# Mutations in a minibinder against a GrpB domain

A binder for this site on the GrpB domain from Salinicoccus, a predicted nucleotidyltransferase of the UPF0157 family, had to satisfy two kinds of chemistry at once. A helix presented greasy methionine and leucine side chains among charged ones, while the strand beside it offered backbone hydrogen bonds, which depend on precise geometry.

Target sequence: MLTMNEYYNITKHHYMEASMEMLEHFRENVIEVHHIGSTSIKEVKGYNDIDVLVILKTITDVSDLAEILMAEGYEIVEDFNRYFSEETIARGKFGAFNVNFIFTPRNLNKKSQILFCKKVLKEDQARLSTFQTLKKQYDDGELNEDQYEERKRRFFSDLLDSAADLKSV

Starting binder, 80 residues: SRKRRLRREQRRVFEEIEDLLDEVDGSVTAEEVEDYPEDKIHSEEDRKEARRRQVQFKLKILFFKLLDILDALDDLDDDD

Backbone model:
């Protein structure tokens, strides 16, 4: 059984491998890559999914990237509402993990919302503790997968709504 | 061999990237990163931002170096 630190280091290694593959294929189209999701936060238990946010120069680059990645064996998911809105996701295997590339063009609120949620979990101990408790309830069987996903969605939605209220001051 | 030297260099560059990645919270940019002007460094927050920019610049160089190594290794595999 892996410690949380060992798990974090392994997922970081796979994130780097996935990011290099993205940059290898798409240097001219990719502006930024970000490690997001549960595996990107050392104190948060992740599972087998490593999420990579890929910022593109233009929205039209998404189709080109999806076609190339599909030809290389990635599964493409469109109209999937994984991170606050509709997005294109390319999913591939890296060792025992799935890597999900989430594509978005520059200057959409999605980047800001995702990175803000990550920042809050890294900086706000009370919010981190709440999220850790939710994962423990799922791991202990107190929640099934549907309940866990619903509560996780609600947790992040509430987090974003709180930030919007504060910014209006 | 040249292939073995390249794989050793690949591992070293990868490990250096891993060490620096936490300083930028897993975010890597391919775009140009401007240095933080030294005469604008007045606070601890300014110093942290200056460091972040330096790390991003290093990461960009290391990522492209790693891509060049991978290209060279692919060329050697084709020759085998």
């Amino acid at each position: 059984m892996l410690t949380m630190n060992e798990y974090y280091n392994i997922t970081k290694h796979h994130y780097m491998e996935a990011s290099m593959e993205m940059l290898e294929h798409f240097r001219e189209n990719v502006i930024e890559v970000h490690h997001i999701g549960s595996t990107s936060i050392k104190e948060v238990k992740g599972y087998n999914d490593i999420d990579v946010l890929v910022i593109l120069k233009t929205i039209t680059d998404v189709s080109d990237l999806a076609e190339i990645l599909m030809a290389e064996g990635y599964e493409i998911v469109e109209d999937f509402n994984r991170y606050f809105s509709e997005e294109t996701i390319a999913r591939g295997k890296f060792g025992a993990f799935n890597v999900n590339f989430i594509f978005t063009p520059r200057n959409l609120n999605k980047k800001s919302q995702i990175l803000f949620c990550k920042k809050v979990l890294k900086e706000d101990q009370a919010r981190l503790s709440t999220f850790q408790t939710l994962k423990k309830q799922y791991d202990d069987g107190e929640l099934n997968e549907d309940q866990y996903e619903e509560r996780k969605r609600r947790f992040f939605s509430d987090l974003l709504d709180s930030a919007a209220d504060l910014k209006s001051v | 061999s040249r292939k073995r030297r390249l794989r050793r260099e690949q591992r070293r560059v990868f490990e250096e990237i891993e060490d620096l990645l936490d300083e930028v919270d897993g975010s890597v940019t391919a775009e140009e990163v401007e240095d933080y002007p030294e005469d604008k460094i007045h606070s601890e927050e300014d110093r942290k931002e200056a460091r972040r920019r330096q790390v991003q610049f290093k990461l960009k160089i290391l990522f492209f170096k790693l891509l060049d190594i991978l290209d060279a290794l692919d060329d050697l595999d084709d020759d085998d």

In the starting model, the binder's two helices lay against the target helix, and its short strand paired with the target's backbone. All structures were computed, and every effect on binding was a prediction from the modelled interface, not a measurement. Each round mutated the parent, meaning the best binder up to that point.

1. V28->I + L67->R scored far above the starting design and became the parent. On the binder's strand, I28 kept the backbone hydrogen bond to target V33, while its side chain now rested against target Y15. On the second helix, R67 still touched target M20 and formed a salt bridge with target E24, where leucine had offered only hydrocarbon. Either mutation could have contributed.

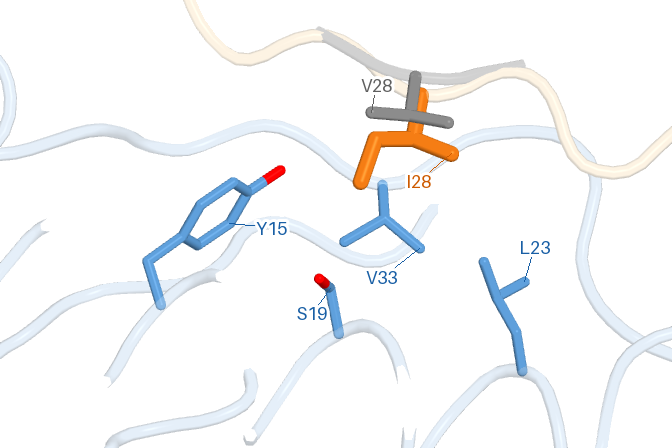
V28->I beside target Y15, S19, L23 and V33, with the old side chain gray, the new one orange and target residues blue. Here and below, any dashes link polar atoms that lie close in one sampled model; some don't hold up in repeat predictions, and the text doesn't count them.

2. The reversion R67->L scored below the parent. Leucine lay against target M20 and E24 but could not make the salt bridge, and the backbone of binder A30 lost a hydrogen bond to target R27. Arginine therefore contributed in its own right, plausibly because it combined a long aliphatic stem with a polar tip.

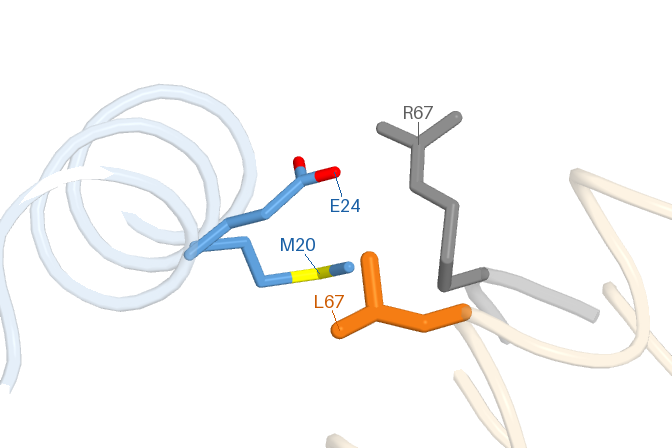
R67->L with target M20 and E24.

3. S27->N + F63->W was predicted to be tolerated, leaving the parent in place. On the strand, N27 gave up serine's hydrogen bond to target H34 for bonds to target E32 and the V33 backbone. On the second helix, W63 still covered target M16 and M20 but reached E17 instead of L23. The mutations may each have been neutral, or may have offset one another.

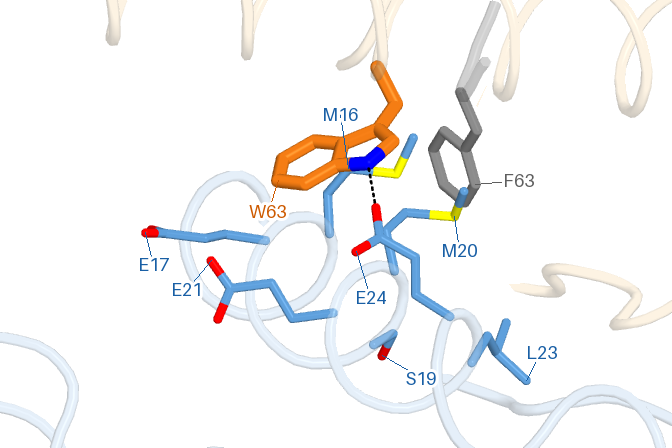
F63->W among target residues including M16, E17, M20 and L23.

4. For G26->S, the prediction was damaging. This loop residue just before the strand kept its backbone hydrogen bonds to target Y15 and H35, and even added packing against Y15. However, binder D25 no longer leaned on target K122, nor binder E31 on target I31. Perhaps the turn needed glycine's conformational freedom.

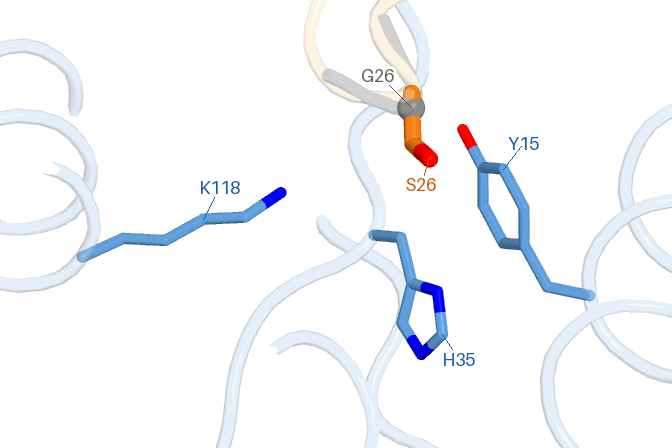
G26->S near target Y15, H35 and K118.

5. L21->E + F63->R scored far below the parent. On the first helix, E21 traded leucine's packing against target Y15 and M16 for a salt bridge with target K12. R63 held on to target M16 but left M20 and L23, and the binder shifted. Putting charges over a nonpolar patch was the likely problem, although their separate costs were unresolved.

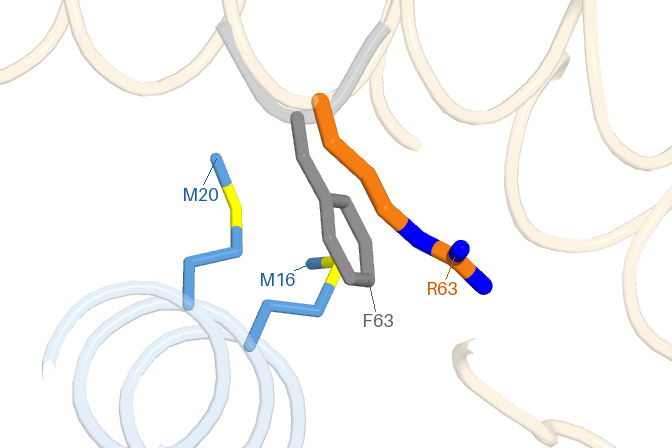
F63->R near target M16 and M20, with the old binder overlaid on the new pose.

6. A30->Y was predicted to be damaging. From the loop after the strand, tyrosine reached target L23, V30 and V33 and hydrogen-bonded to the backbone of target S19. Meanwhile, binder R67 came off target M20 and sat near the like-charged target R27. That rearrangement, or the cost of taking a hydroxyl out of water, may have outweighed the added packing.

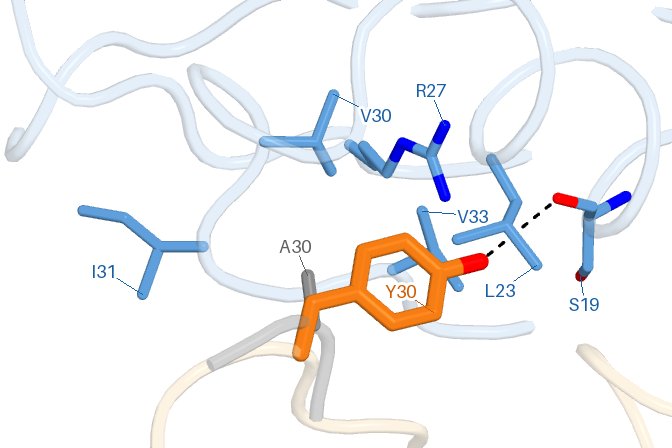
A30->Y with target S19, L23, R27, V30, I31 and V33.

7. With F63->M + L66->V, the design scored far below the parent. It could not be placed reliably on the target, so there were no new contacts to interpret. In the parent, F63 had spanned target M16, M20 and L23, with binder L66 also on M20. A flexible chain and a shorter, beta-branched one probably covered that surface poorly.

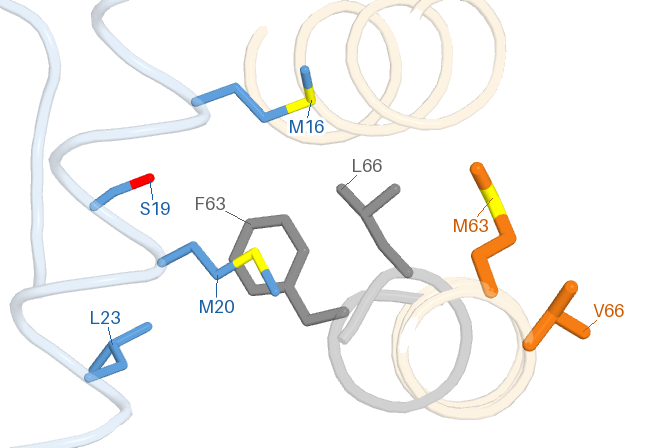
F63->M + L66->V superimposed on the parent's pose, beside target M16, S19, M20 and L23.

8. A30->E scored below the parent. Glutamate formed a salt bridge with target R27, touched L23 and preserved the backbone bond to target I31, but lost alanine's packing against target V30 and I31. An ion pair apparently did not compensate for bringing a carboxylate into this largely nonpolar corner.

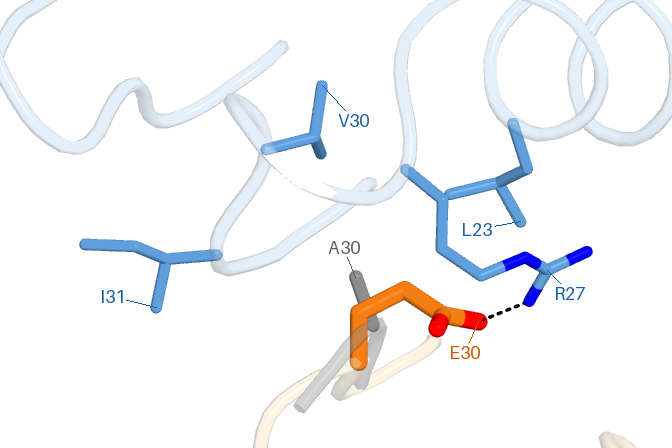
A30->E next to target L23, R27, V30 and I31.

9. On its own, F63->L was predicted to be damaging. Leucine retained contact with target M16 and M20 but fell short of L23, and the binder's loop lost contacts at A30 and E31. Hydrophobicity alone thus seemed insufficient here, with the reach of the ring probably mattering too.

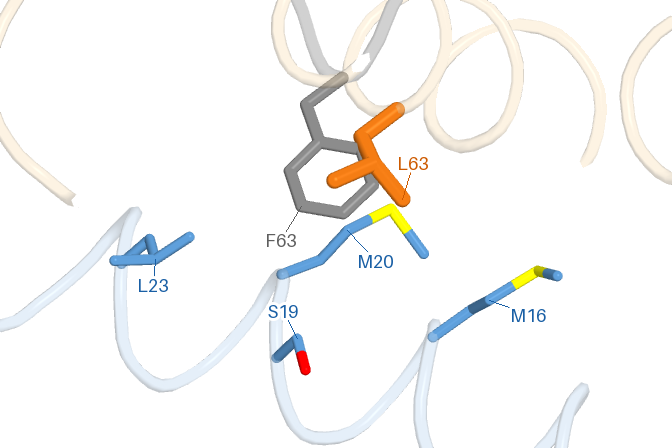
F63->L facing target M16, S19, M20 and L23.

10. The pair F14->W + A30->I scored below the parent. On the first helix, W14 added target E17 to its contacts with H13 and M16. Binder I30 gained target L23 but lost V30 and the hydrogen bond to R27. Binder L21 and I28 both came away from target Y15, a possible cost that could not be assigned to either mutation.

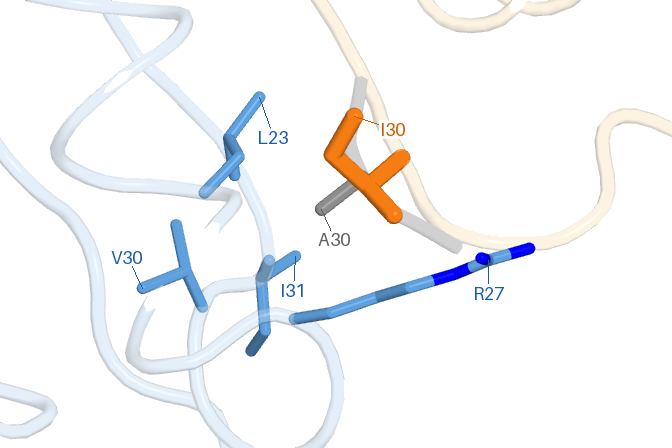
A30->I alongside target L23, R27, V30 and I31.

11. S27->I was computed to be damaging. Isoleucine lay against target E32 and H34 but could not replace serine's hydrogen bond to H34. Farther away, binder F63 lost target L23 and binder L66 lost target M20. Together with round 3, this suggested a preference for a small hydrogen-bonding side chain at this strand position.

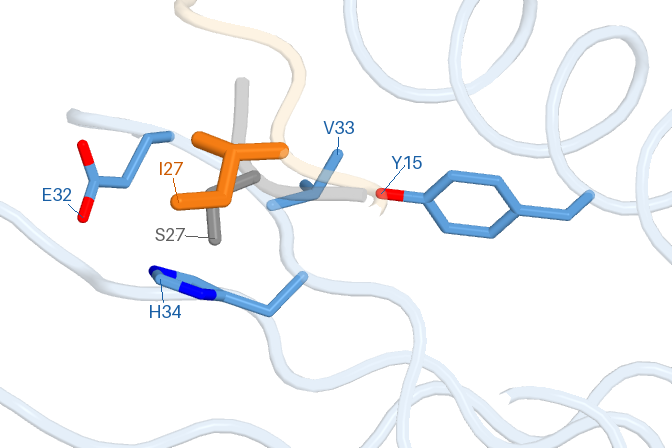
S27->I with target Y15, E32, V33 and H34.

12. F63->A + L66->S was predicted to be severely damaging. As in round 7, no dependable arrangement of the complex emerged. The substitutions removed most of the hydrocarbon that these positions had laid over target M16, M20 and L23, consistent with that patch anchoring the second helix.

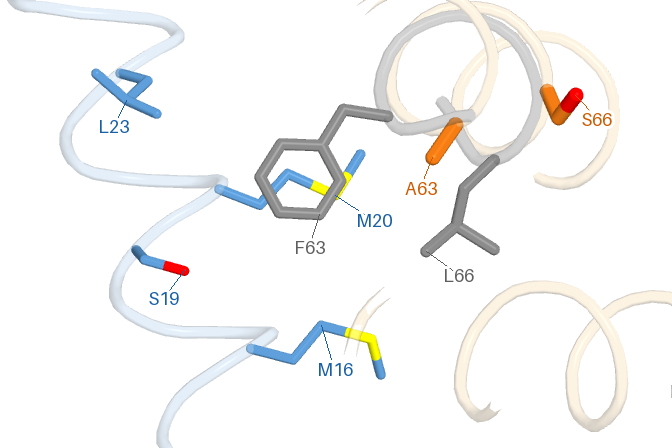
F63->A + L66->S superimposed on the parent's pose, near target M16, S19, M20 and L23.

13. L66->D scored about level with the parent and was not carried forward. Leucine had touched target M20, whereas aspartate found no consistent partner, and contacts along the binder's first helix were reshuffled. Position 66 therefore looked peripheral, which pointed to F63 as the more important loss in rounds 7 and 12.

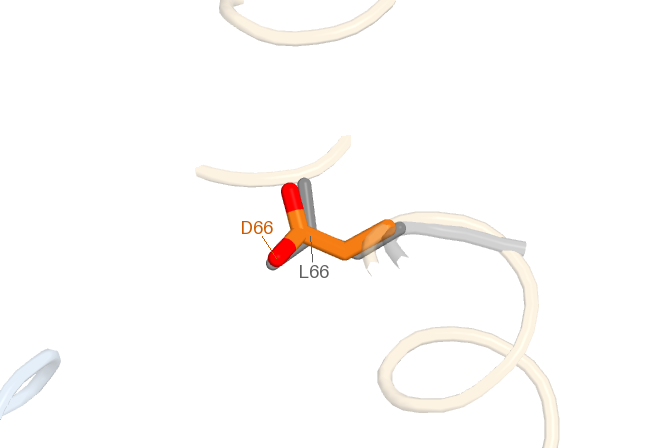
L66->D, with the old binder overlaid on the new pose and no target residue near enough to draw.

14. I28->T + F63->W scored far below the parent. T28 kept the backbone pairing with target V33 but touched L23 instead of Y15. W63 contacted only target M20, which binder L66 and R67 both left. Since tryptophan had been tolerated in round 3, suspicion fell on the more polar threonine or on the combination, though threonine was never tried alone.

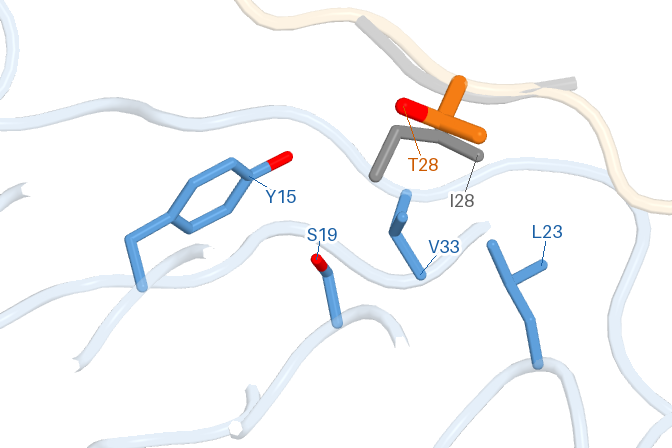
I28->T among target Y15, S19, L23 and V33.

15. A30->F was predicted to be advantageous, and this variant became the parent. The ring settled against target L23, V30, I31 and V33, while the backbone bond to I31 survived. It covered much the same surface as tyrosine had, but with no hydroxyl to accommodate, which plausibly explained their opposite outcomes.

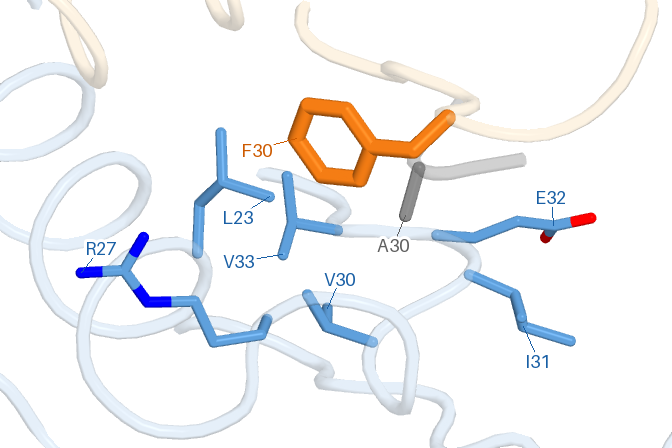
A30->F with target L23, R27, V30, I31, E32 and V33.

16. F30->L + R67->V scored below this new parent. L30 kept target L23, V30 and I31 but did not reach V33, and binder I28 also lost its packing there. R67 had by now lain along target M20, L23 and R27, without its earlier salt bridge, whereas valine touched target L23 and E24. Either shortening could have cost useful coverage.

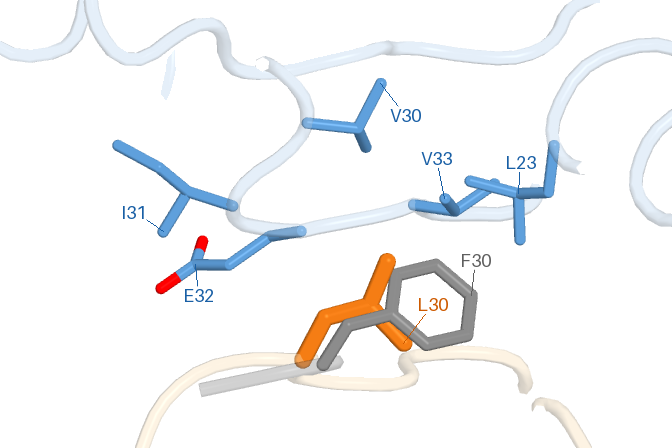
F30->L beside target L23, V30, I31, E32 and V33.

17. F14->E + E18->I was predicted to be tolerated, and the parent was retained. On the first helix, E14 kept target M16 but lost H13 and E17. I18 gave up hydrogen bonds to target K12 and H13 while nestling against both and against M16. Nonpolar contact gained at one position may have balanced that lost a helical turn away.

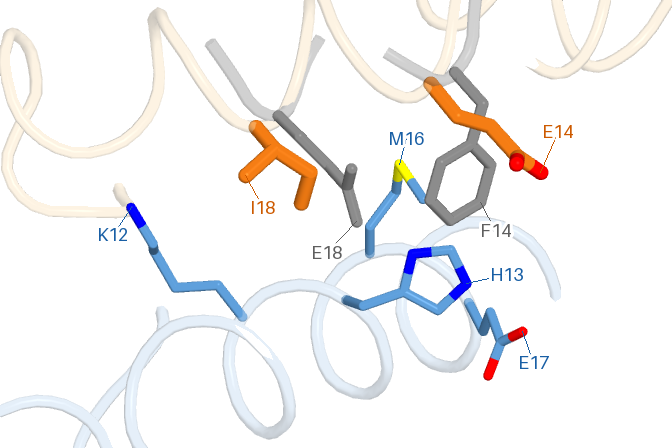
F14->E + E18->I opposite target K12, H13, M16 and E17.

18. E31->M scored below the parent. Either side chain at this loop position rested on target I31, so the local contacts did not explain the result. Elsewhere, binder D71 lost its salt bridge with target R27, and binder D22 its packing against target Y8.

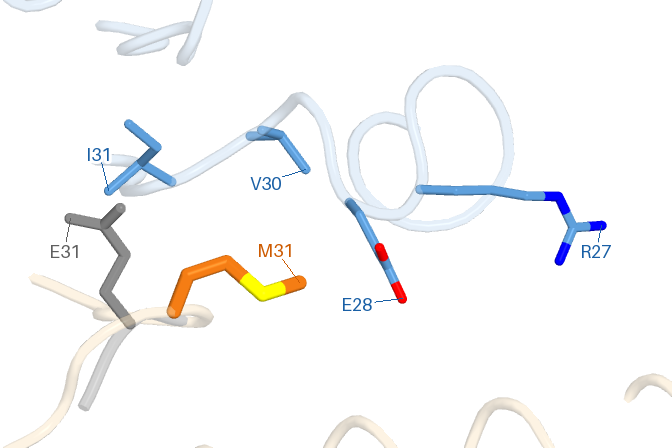
E31->M near target R27, E28, V30 and I31.

The best design came from round 15. It carried V28->I + A30->F + L67->R and scored far above the start, with a confidently predicted interface.

Final sequence: SRKRRLRREQRRVFEEIEDLLDEVDGSITFEEVEDYPEDKIHSEEDRKEARRRQVQFKLKILFFKLRDILDALDDLDDDD

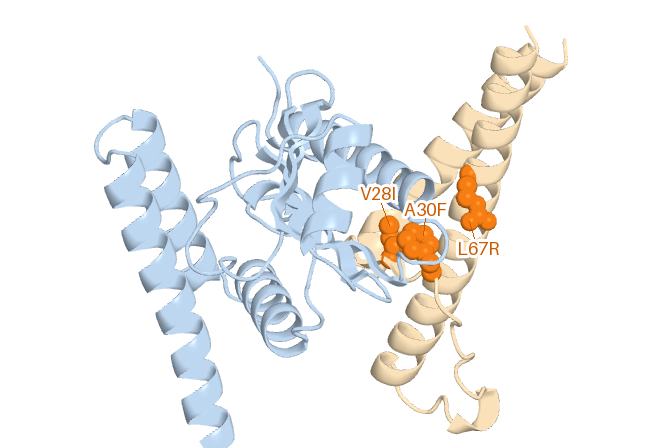
The whole final complex, with the target pale blue, the binder pale orange and side chains that differ from the start as orange spheres.

For this target, the predictions favored backbone pairing flanked by broad nonpolar coverage. Binder positions 26, 28 and 30 hydrogen-bonded to target H35, V33 and I31. That segment did best with glycine at 26, a small polar residue at 27, a hydrophobic residue such as isoleucine at 28, and glutamate rather than methionine at 31. Phenylalanine was favored at binder position 30, between target L23 and the target strand, and at 63, over target M20 and L23. Arginine was preferred at 67, although its partners varied. On the other side of the interface, binder L21 covered target Y15 and M16, while binder D22 and D25, which were never varied, paired with target lysines.

Binder position 66, and positions 14 and 18 when changed together, allowed more freedom. The predictions argued against shrinking F63, placing a hydroxyl or a negative charge at position 30, or putting charges at 21 and 63 together, even when such mutations offered a new hydrogen bond or salt bridge.